Scientist: A glutamate stands out at this site, meeting both a tyrosine and a lysine of our 64-residue minibinder. The target is a CdiI immunity protein domain-containing protein from Streptomyces.

Target: MLPKTLKNLAGAYFHQDYDLEYETPIEAVNDYKEVNPPDSVNALREAIRSLLDTSTSEQKLAELWLDDGNAYYDPRDDGITMTDWFRTMLNALNH

Starting binder: SREERKEEYARHQKEAYPLLLEVFEKTKNKSKEERIDALLELAGKIPAGYGVYKLFVRELNQQQ

In silico complex, binder last:
């Protein structure tokens, strides 16, 4: 089950033309943080933290982000793991 | 080409804006969360909708 805030991030901020709006993937995460209410940002942070804390597999993270979330950014094309990408997003949301 | 993508995206944004504006106006008496959900639902169904959707979310956050 994909948490609502994570689905919204993946779908609305990493849509098929996201690379026309953002120069880097992390810029999209920072935009989510700027645009959305603090409660939504907190919920997203906790959803990501929970997935990392439960040692969710690489394959499951990829399914959540790409298949369930419909994100058009695949971190593995940049040579990083899905776990590292989720950690990168969490770090951005904490600052 | 990237230039062709930018031109098409701009056209789609111009087309999407009035559709999302209609939802924004029709939901003016709903909660912020309900308005965001309605905007998001439409945005996912139309080209460039997600890009325009964010303009309306920013507007909602400015209404205090």

Colleague: The structures and every effect on binding are computed predictions, with nothing measured. Edited residues are always the binder's, and the partners they touch are the target's.

Scientist: What about Lys32→Val with Asp37→Ser, in helix 2? Only Asp37 has a steady partner, a salt bridge to Lys4.

Colleague: This mutant is predicted to bind better and becomes the working design. Neither new residue holds a contact, so the interface doesn't explain the gain.

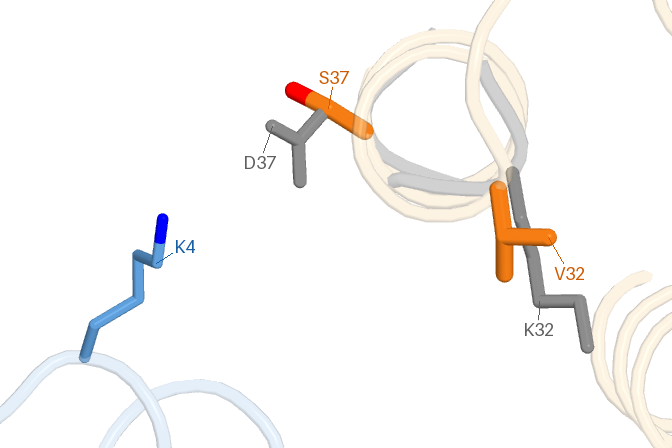
Asp37→Ser and Lys32→Val with target Lys4; old side chains are gray, new ones orange and target residues blue. In every panel, a dashed line is a polar contact in that particular model; the text goes by what most predictions agree on, which may be fewer bonds.

Scientist: And Arg5→Met, Tyr9→Phe and Tyr50→Leu? In helix 1, Arg5 pairs with Asp17 and Asp19, and Tyr9 hydrogen-bonds to Glu21. In helix 3, Tyr50 covers Gly11, Ala12 and His15.

Colleague: Predicted binding is greatly reduced. Those polar links vanish, Leu50 meets Ala12 and Tyr13, and the binder shifts. Any of the edits could be responsible.

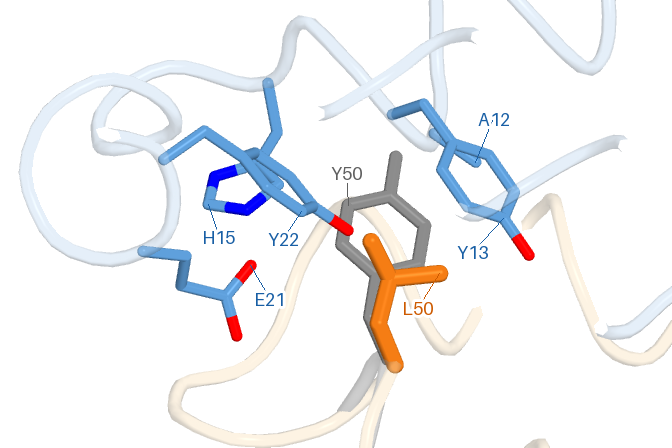
Tyr50→Leu near target Ala12, Tyr13 and His15, with the old binder laid onto the new pose.

Scientist: Tyr9→Ile with Tyr50→Glu? Tyr9 lies against His15, Asp17, Leu20 and Glu21, and Tyr50 over the Gly11 patch.

Colleague: The pair is predicted to be very damaging. Ile9 reaches only Asp17, and Glu50 loses Gly11. Both probably cover less surface than the rings did.

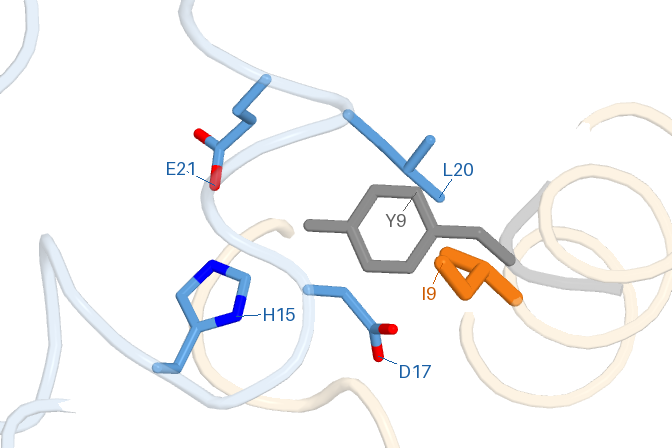
Tyr9→Ile with target His15, Asp17, Leu20 and Glu21.

Scientist: Lys54→Arg and Arg58→Ala, in helix 3? Lys54 pairs with Glu21, touches Tyr13 and hydrogen-bonds to Tyr22 and the Ala12 backbone. Arg58 pairs with Asp31 and touches Val35.

Colleague: It is predicted to bind worse. Ala58 keeps only Val35, while Arg54 gains Asp31 but loses the backbone bond. Arginine's broader tip may fit less well there.

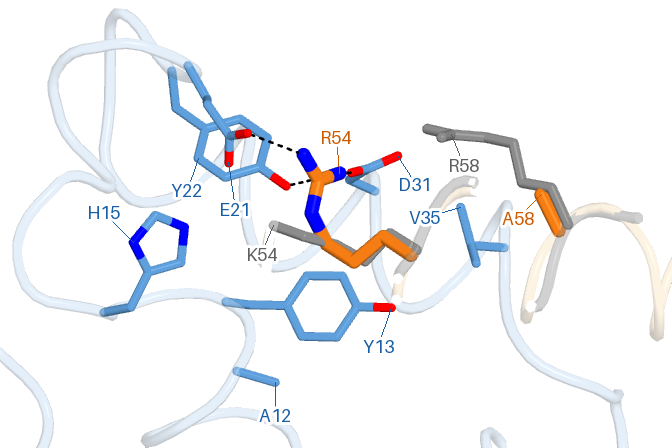
Lys54→Arg and Arg58→Ala with target Ala12, Glu21, Asp31 and Val35.

Scientist: Arg2→Tyr with Glu33→Trp? Arg2 bonds to the Asp19 backbone and touches Leu20; Glu33 pairs with Lys4.

Colleague: Predicted binding is reduced. Tyr2 retains only Leu20, and Trp33 rests on Thr5 and Ser40. The new packing apparently cannot repay the lost polar links.

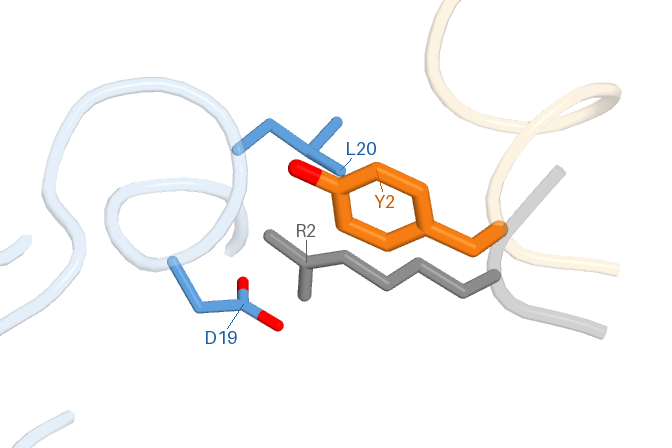
Arg2→Tyr with target Asp19 and Leu20.

Scientist: How about Gly51→Phe and Arg58→Glu? Gly51 grazes His15 and Glu21, and Arg58 has its Asp31 bridge.

Colleague: Predicted binding is improved, and both enter the working design. Phe51 leans on Glu21, while Glu58 loses the bridge and just brushes Val35. The ring may add useful surface, though neither edit is isolated.

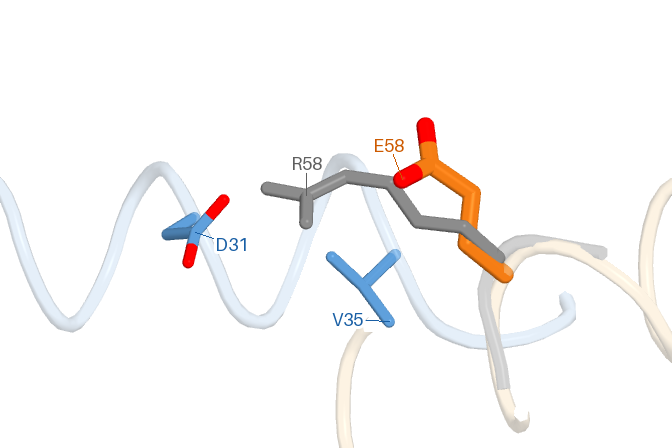
Arg58→Glu with target Asp31 and Val35.

Scientist: Lys54→Arg with Asn61→Ser? Lys54 has its network around Glu21; Asn61 bonds to the Val35 backbone and touches Pro37.

Colleague: This mutant is predicted to bind much worse. Those contacts all persist and Arg54 adds Asp31, leaving the drop unexplained.

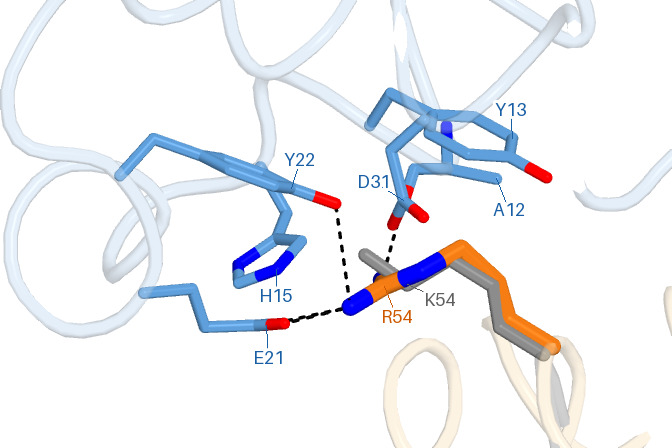
Lys54→Arg with target Ala12, Glu21, Tyr22 and Asp31.

Scientist: Tyr9→Phe, Lys54→Pro and Gln63→Glu? Tyr9 and Lys54 both engage Glu21, while Gln63 has no steady partner.

Colleague: Together they are predicted to be severely damaging, and the binder cannot be placed reliably. Phenylalanine lacks the bonding hydroxyl, and proline removes a charge and may distort helix 3.

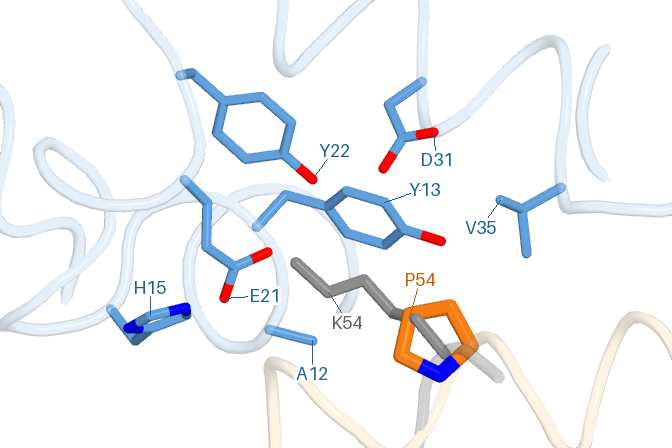
Lys54→Pro laid onto the earlier pose, near target Ala12, Glu21 and Tyr22.

Scientist: Phe51→Gly, Tyr53→Phe and Lys54→Pro? Phe51 touches Glu21, Tyr53 touches Ala12, and Lys54 engages both.

Colleague: Predicted binding falls sharply. Phe53 keeps Ala12, but Gly51 hardly reaches the target and Pro54 touches only Tyr13. Losing the lysine's network probably contributes.

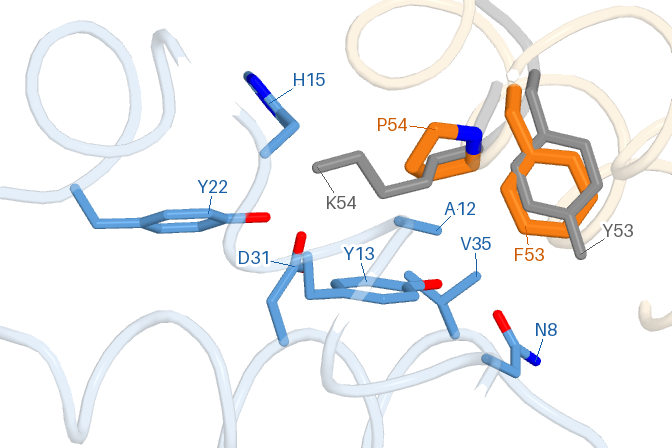
Lys54→Pro and Tyr53→Phe with target Ala12, Tyr13 and Tyr22.

Scientist: What of Arg2→Val, Tyr50→Phe and Phe51→Glu? Arg2 holds Asp19 and Leu20, Tyr50 the Gly11 patch, and Phe51 Glu21.

Colleague: It is predicted to bind far worse. Phe50 keeps its contacts, Val2 has no steady ones, and Glu51 puts negative charge beside Glu21, which loses its bond to binder Tyr9. Repulsion and the lost arginine plausibly both matter.

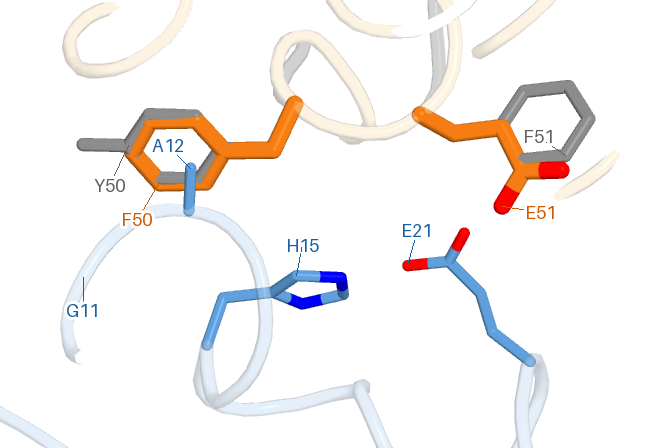
Tyr50→Phe and Phe51→Glu with target Gly11, Ala12, His15 and Glu21.

Scientist: Arg5→Asp with Phe51→His? Arg5 bridges Asp17 and Asp19, and Phe51 sits against Glu21.

Colleague: Predicted binding is much reduced. His51 hydrogen-bonds to Glu21, but Asp5 keeps only Leu20, and binder Arg2 loses its Asp19 bridge. An acid probably suits this acidic stretch poorly.

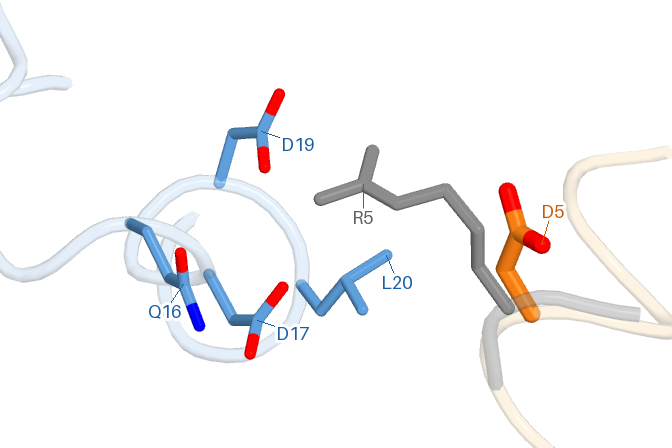
Arg5→Asp with target Asp17, Asp19 and Leu20.

Scientist: Glu34→Asp and Tyr50→Arg? Glu34 has no steady partner; Tyr50 covers Gly11, Ala12 and His15.

Colleague: They are predicted to be highly damaging, with no dependable bound arrangement. A flexible, charged chain may be a poor substitute for a ring over small residues.

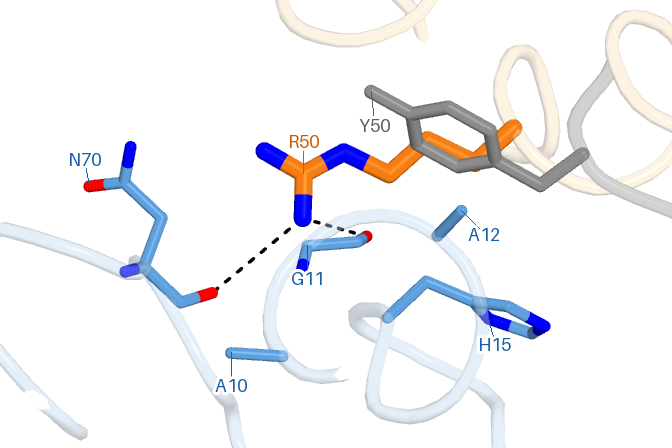
Tyr50→Arg with target Gly11, Ala12 and His15.

Scientist: Phe51→Tyr, Glu58→Phe and Asn61→Tyr? Phe51 touches Glu21, Glu58 skims Val35, and Asn61 meets Pro37 and the Val35 backbone.

Colleague: These are predicted to be advantageous and join the working design. Tyr51 keeps Glu21, Phe58 settles against Val35, and Tyr61 lies on Pro37 without the backbone bond. Covering that nonpolar patch may explain the gain.

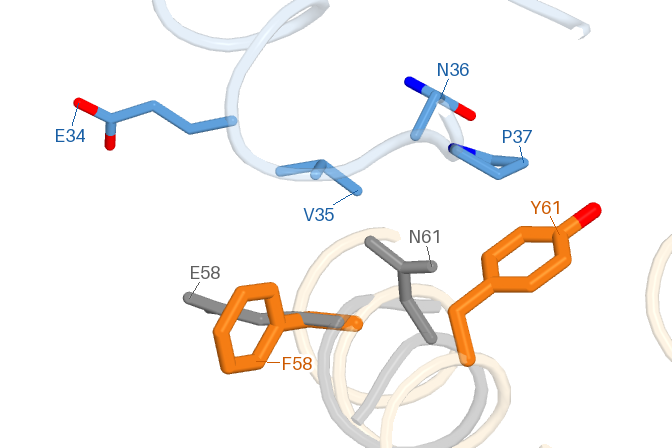
Asn61→Tyr and Glu58→Phe with target Val35 and Pro37.

Scientist: Arg5→Lys with Phe58→Leu? Arg5 bridges Asp17 and Asp19, and Phe58 covers Val35.

Colleague: Predicted binding is essentially unchanged, so the working design stays. Leu58 still covers Val35. Lys5 loses the bridges and binder Arg2 loses its own to Asp19, but binder Arg2 and Lys6 now pair with target Glu23, perhaps compensating.

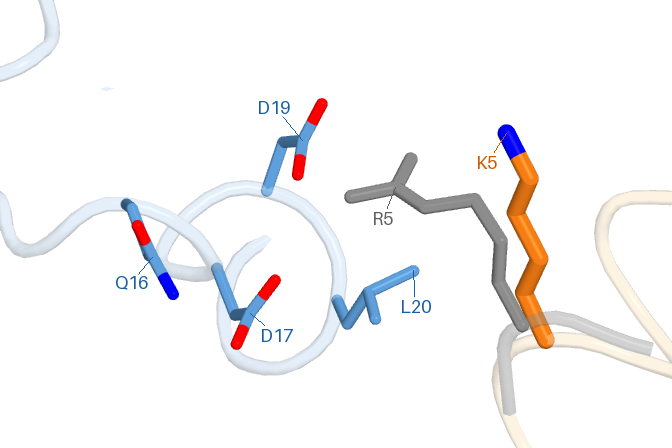
Arg5→Lys with target Asp17, Asp19 and Leu20.

Scientist: And Tyr53→Gly with Phe58→Glu? Tyr53 touches Ala12 and now hydrogen-bonds to Asn8; Phe58 rests on Val35.

Colleague: This mutant is predicted to bind much worse. Gly53 loses both partners, and although Glu58 touches Val35, binder Val57 no longer does. Glycine probably leaves a gap and may loosen the helix.

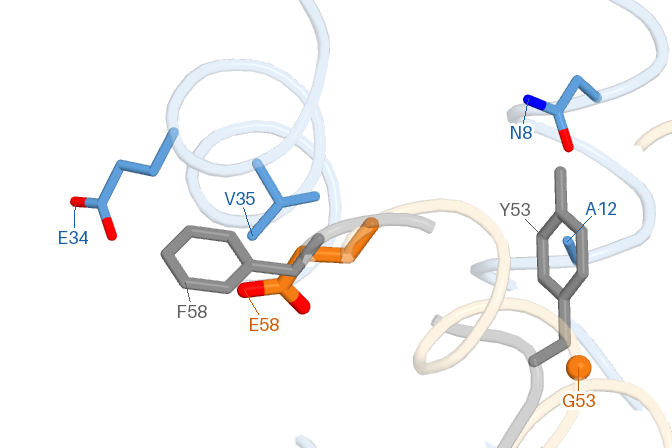
Phe58→Glu and Tyr53→Gly with target Asn8, Ala12 and Val35.

Scientist: Tyr51→Gly and Tyr61→Asn? The rings lie on Glu21 and Pro37, respectively.

Colleague: Predicted binding is reduced. Asn61 keeps Pro37 and regains the Val35 backbone bond, while Gly51 merely grazes His15 and Glu21. At least one ring seems to contribute.

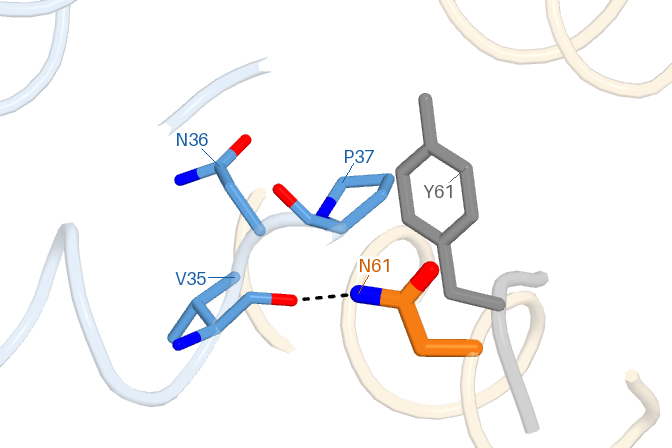
Tyr61→Asn with target Val35, Asn36 and Pro37.

Scientist: Tyr53→Phe, Lys54→Leu and Tyr61→Phe? Tyr53 bonds to Asn8, Lys54 to Ala12, Glu21 and Tyr22, and Tyr61 touches Pro37.

Colleague: The set is predicted to be very damaging, and no trustworthy placement emerges. Leucine suits helices, so lost polar bonds seem a likelier cause than a broken helix.

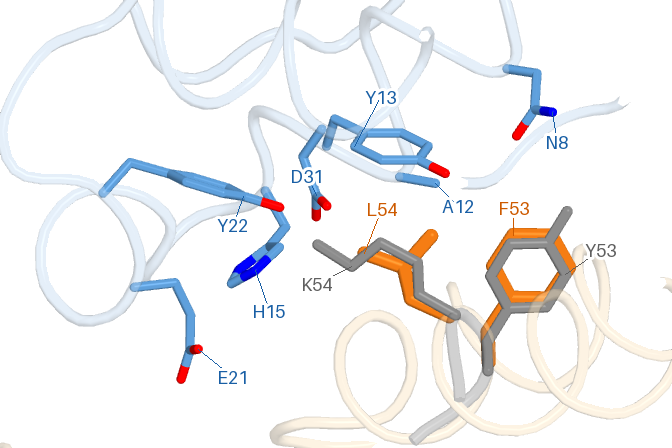
Lys54→Leu and Tyr53→Phe with target Asn8, Ala12, Glu21 and Tyr22.

Scientist: Arg5→His with Tyr50→Ser? Arg5 holds Asp17 and Asp19, and Tyr50 the Gly11 patch.

Colleague: Predicted binding drops steeply, leaving the binder's position uncertain. Histidine is mostly uncharged, and serine is probably too small to cover the patch.

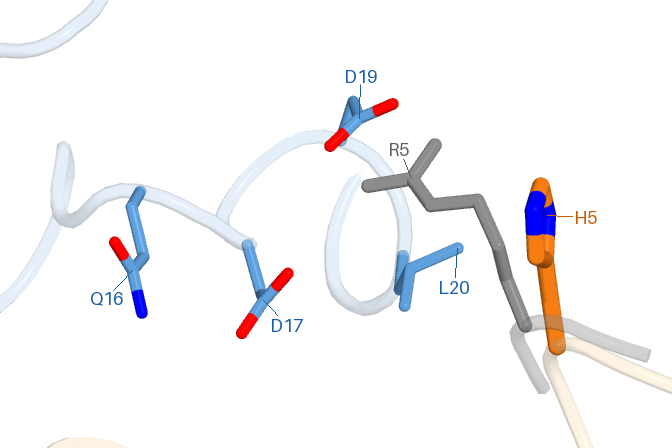
Arg5→His laid onto the earlier pose, near target Asp17, Asp19 and Leu20.

Scientist: Which design comes out best?

Colleague: The working design, carrying Lys32→Val, Asp37→Ser, Gly51→Tyr, Arg58→Phe and Asn61→Tyr. It is predicted to bind far better than the start, with a confidently modelled interface.

Final binder: SREERKEEYARHQKEAYPLLLEVFEKTKNKSVEERISALLELAGKIPAGYYVYKLFVFELYQQQ

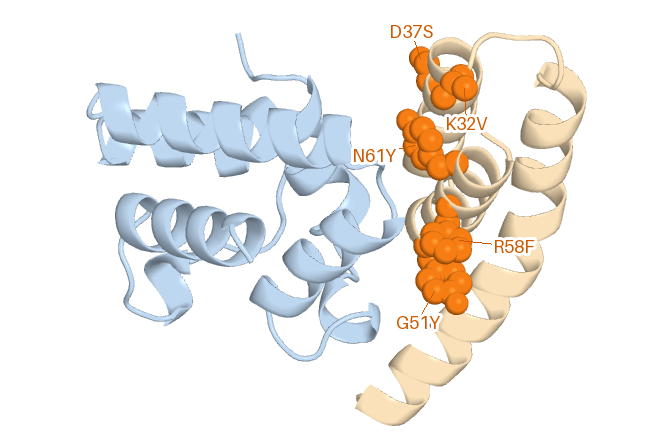
The final complex, with the target pale blue, the binder pale orange and side chains that differ from the start as orange spheres.

Scientist: So what does this target want?

Colleague: The edits come in groups, so individual preferences are inferences. In binder helix 1, the predictions favor positive charge at positions 2 and 5, facing target Asp17 and Asp19, and Tyr9 bonding to target Glu21. In helix 3, they favor Lys54, whose amine links target Ala12, Glu21 and Tyr22; every mutant replacing it is predicted to bind worse, even with arginine.

Around that lysine they favor rings: Tyr50 over target Gly11, Ala12 and His15, an aromatic residue at 51 against Glu21, and Tyr53 by Asn8 and Ala12. Farther along, binder Val57, phenylalanine or leucine at 58, and Tyr61 cover target Val35 and Pro37. They disfavor acids at 5 and 51, small or charged replacements for Tyr50, glycine at 53 and proline at 54.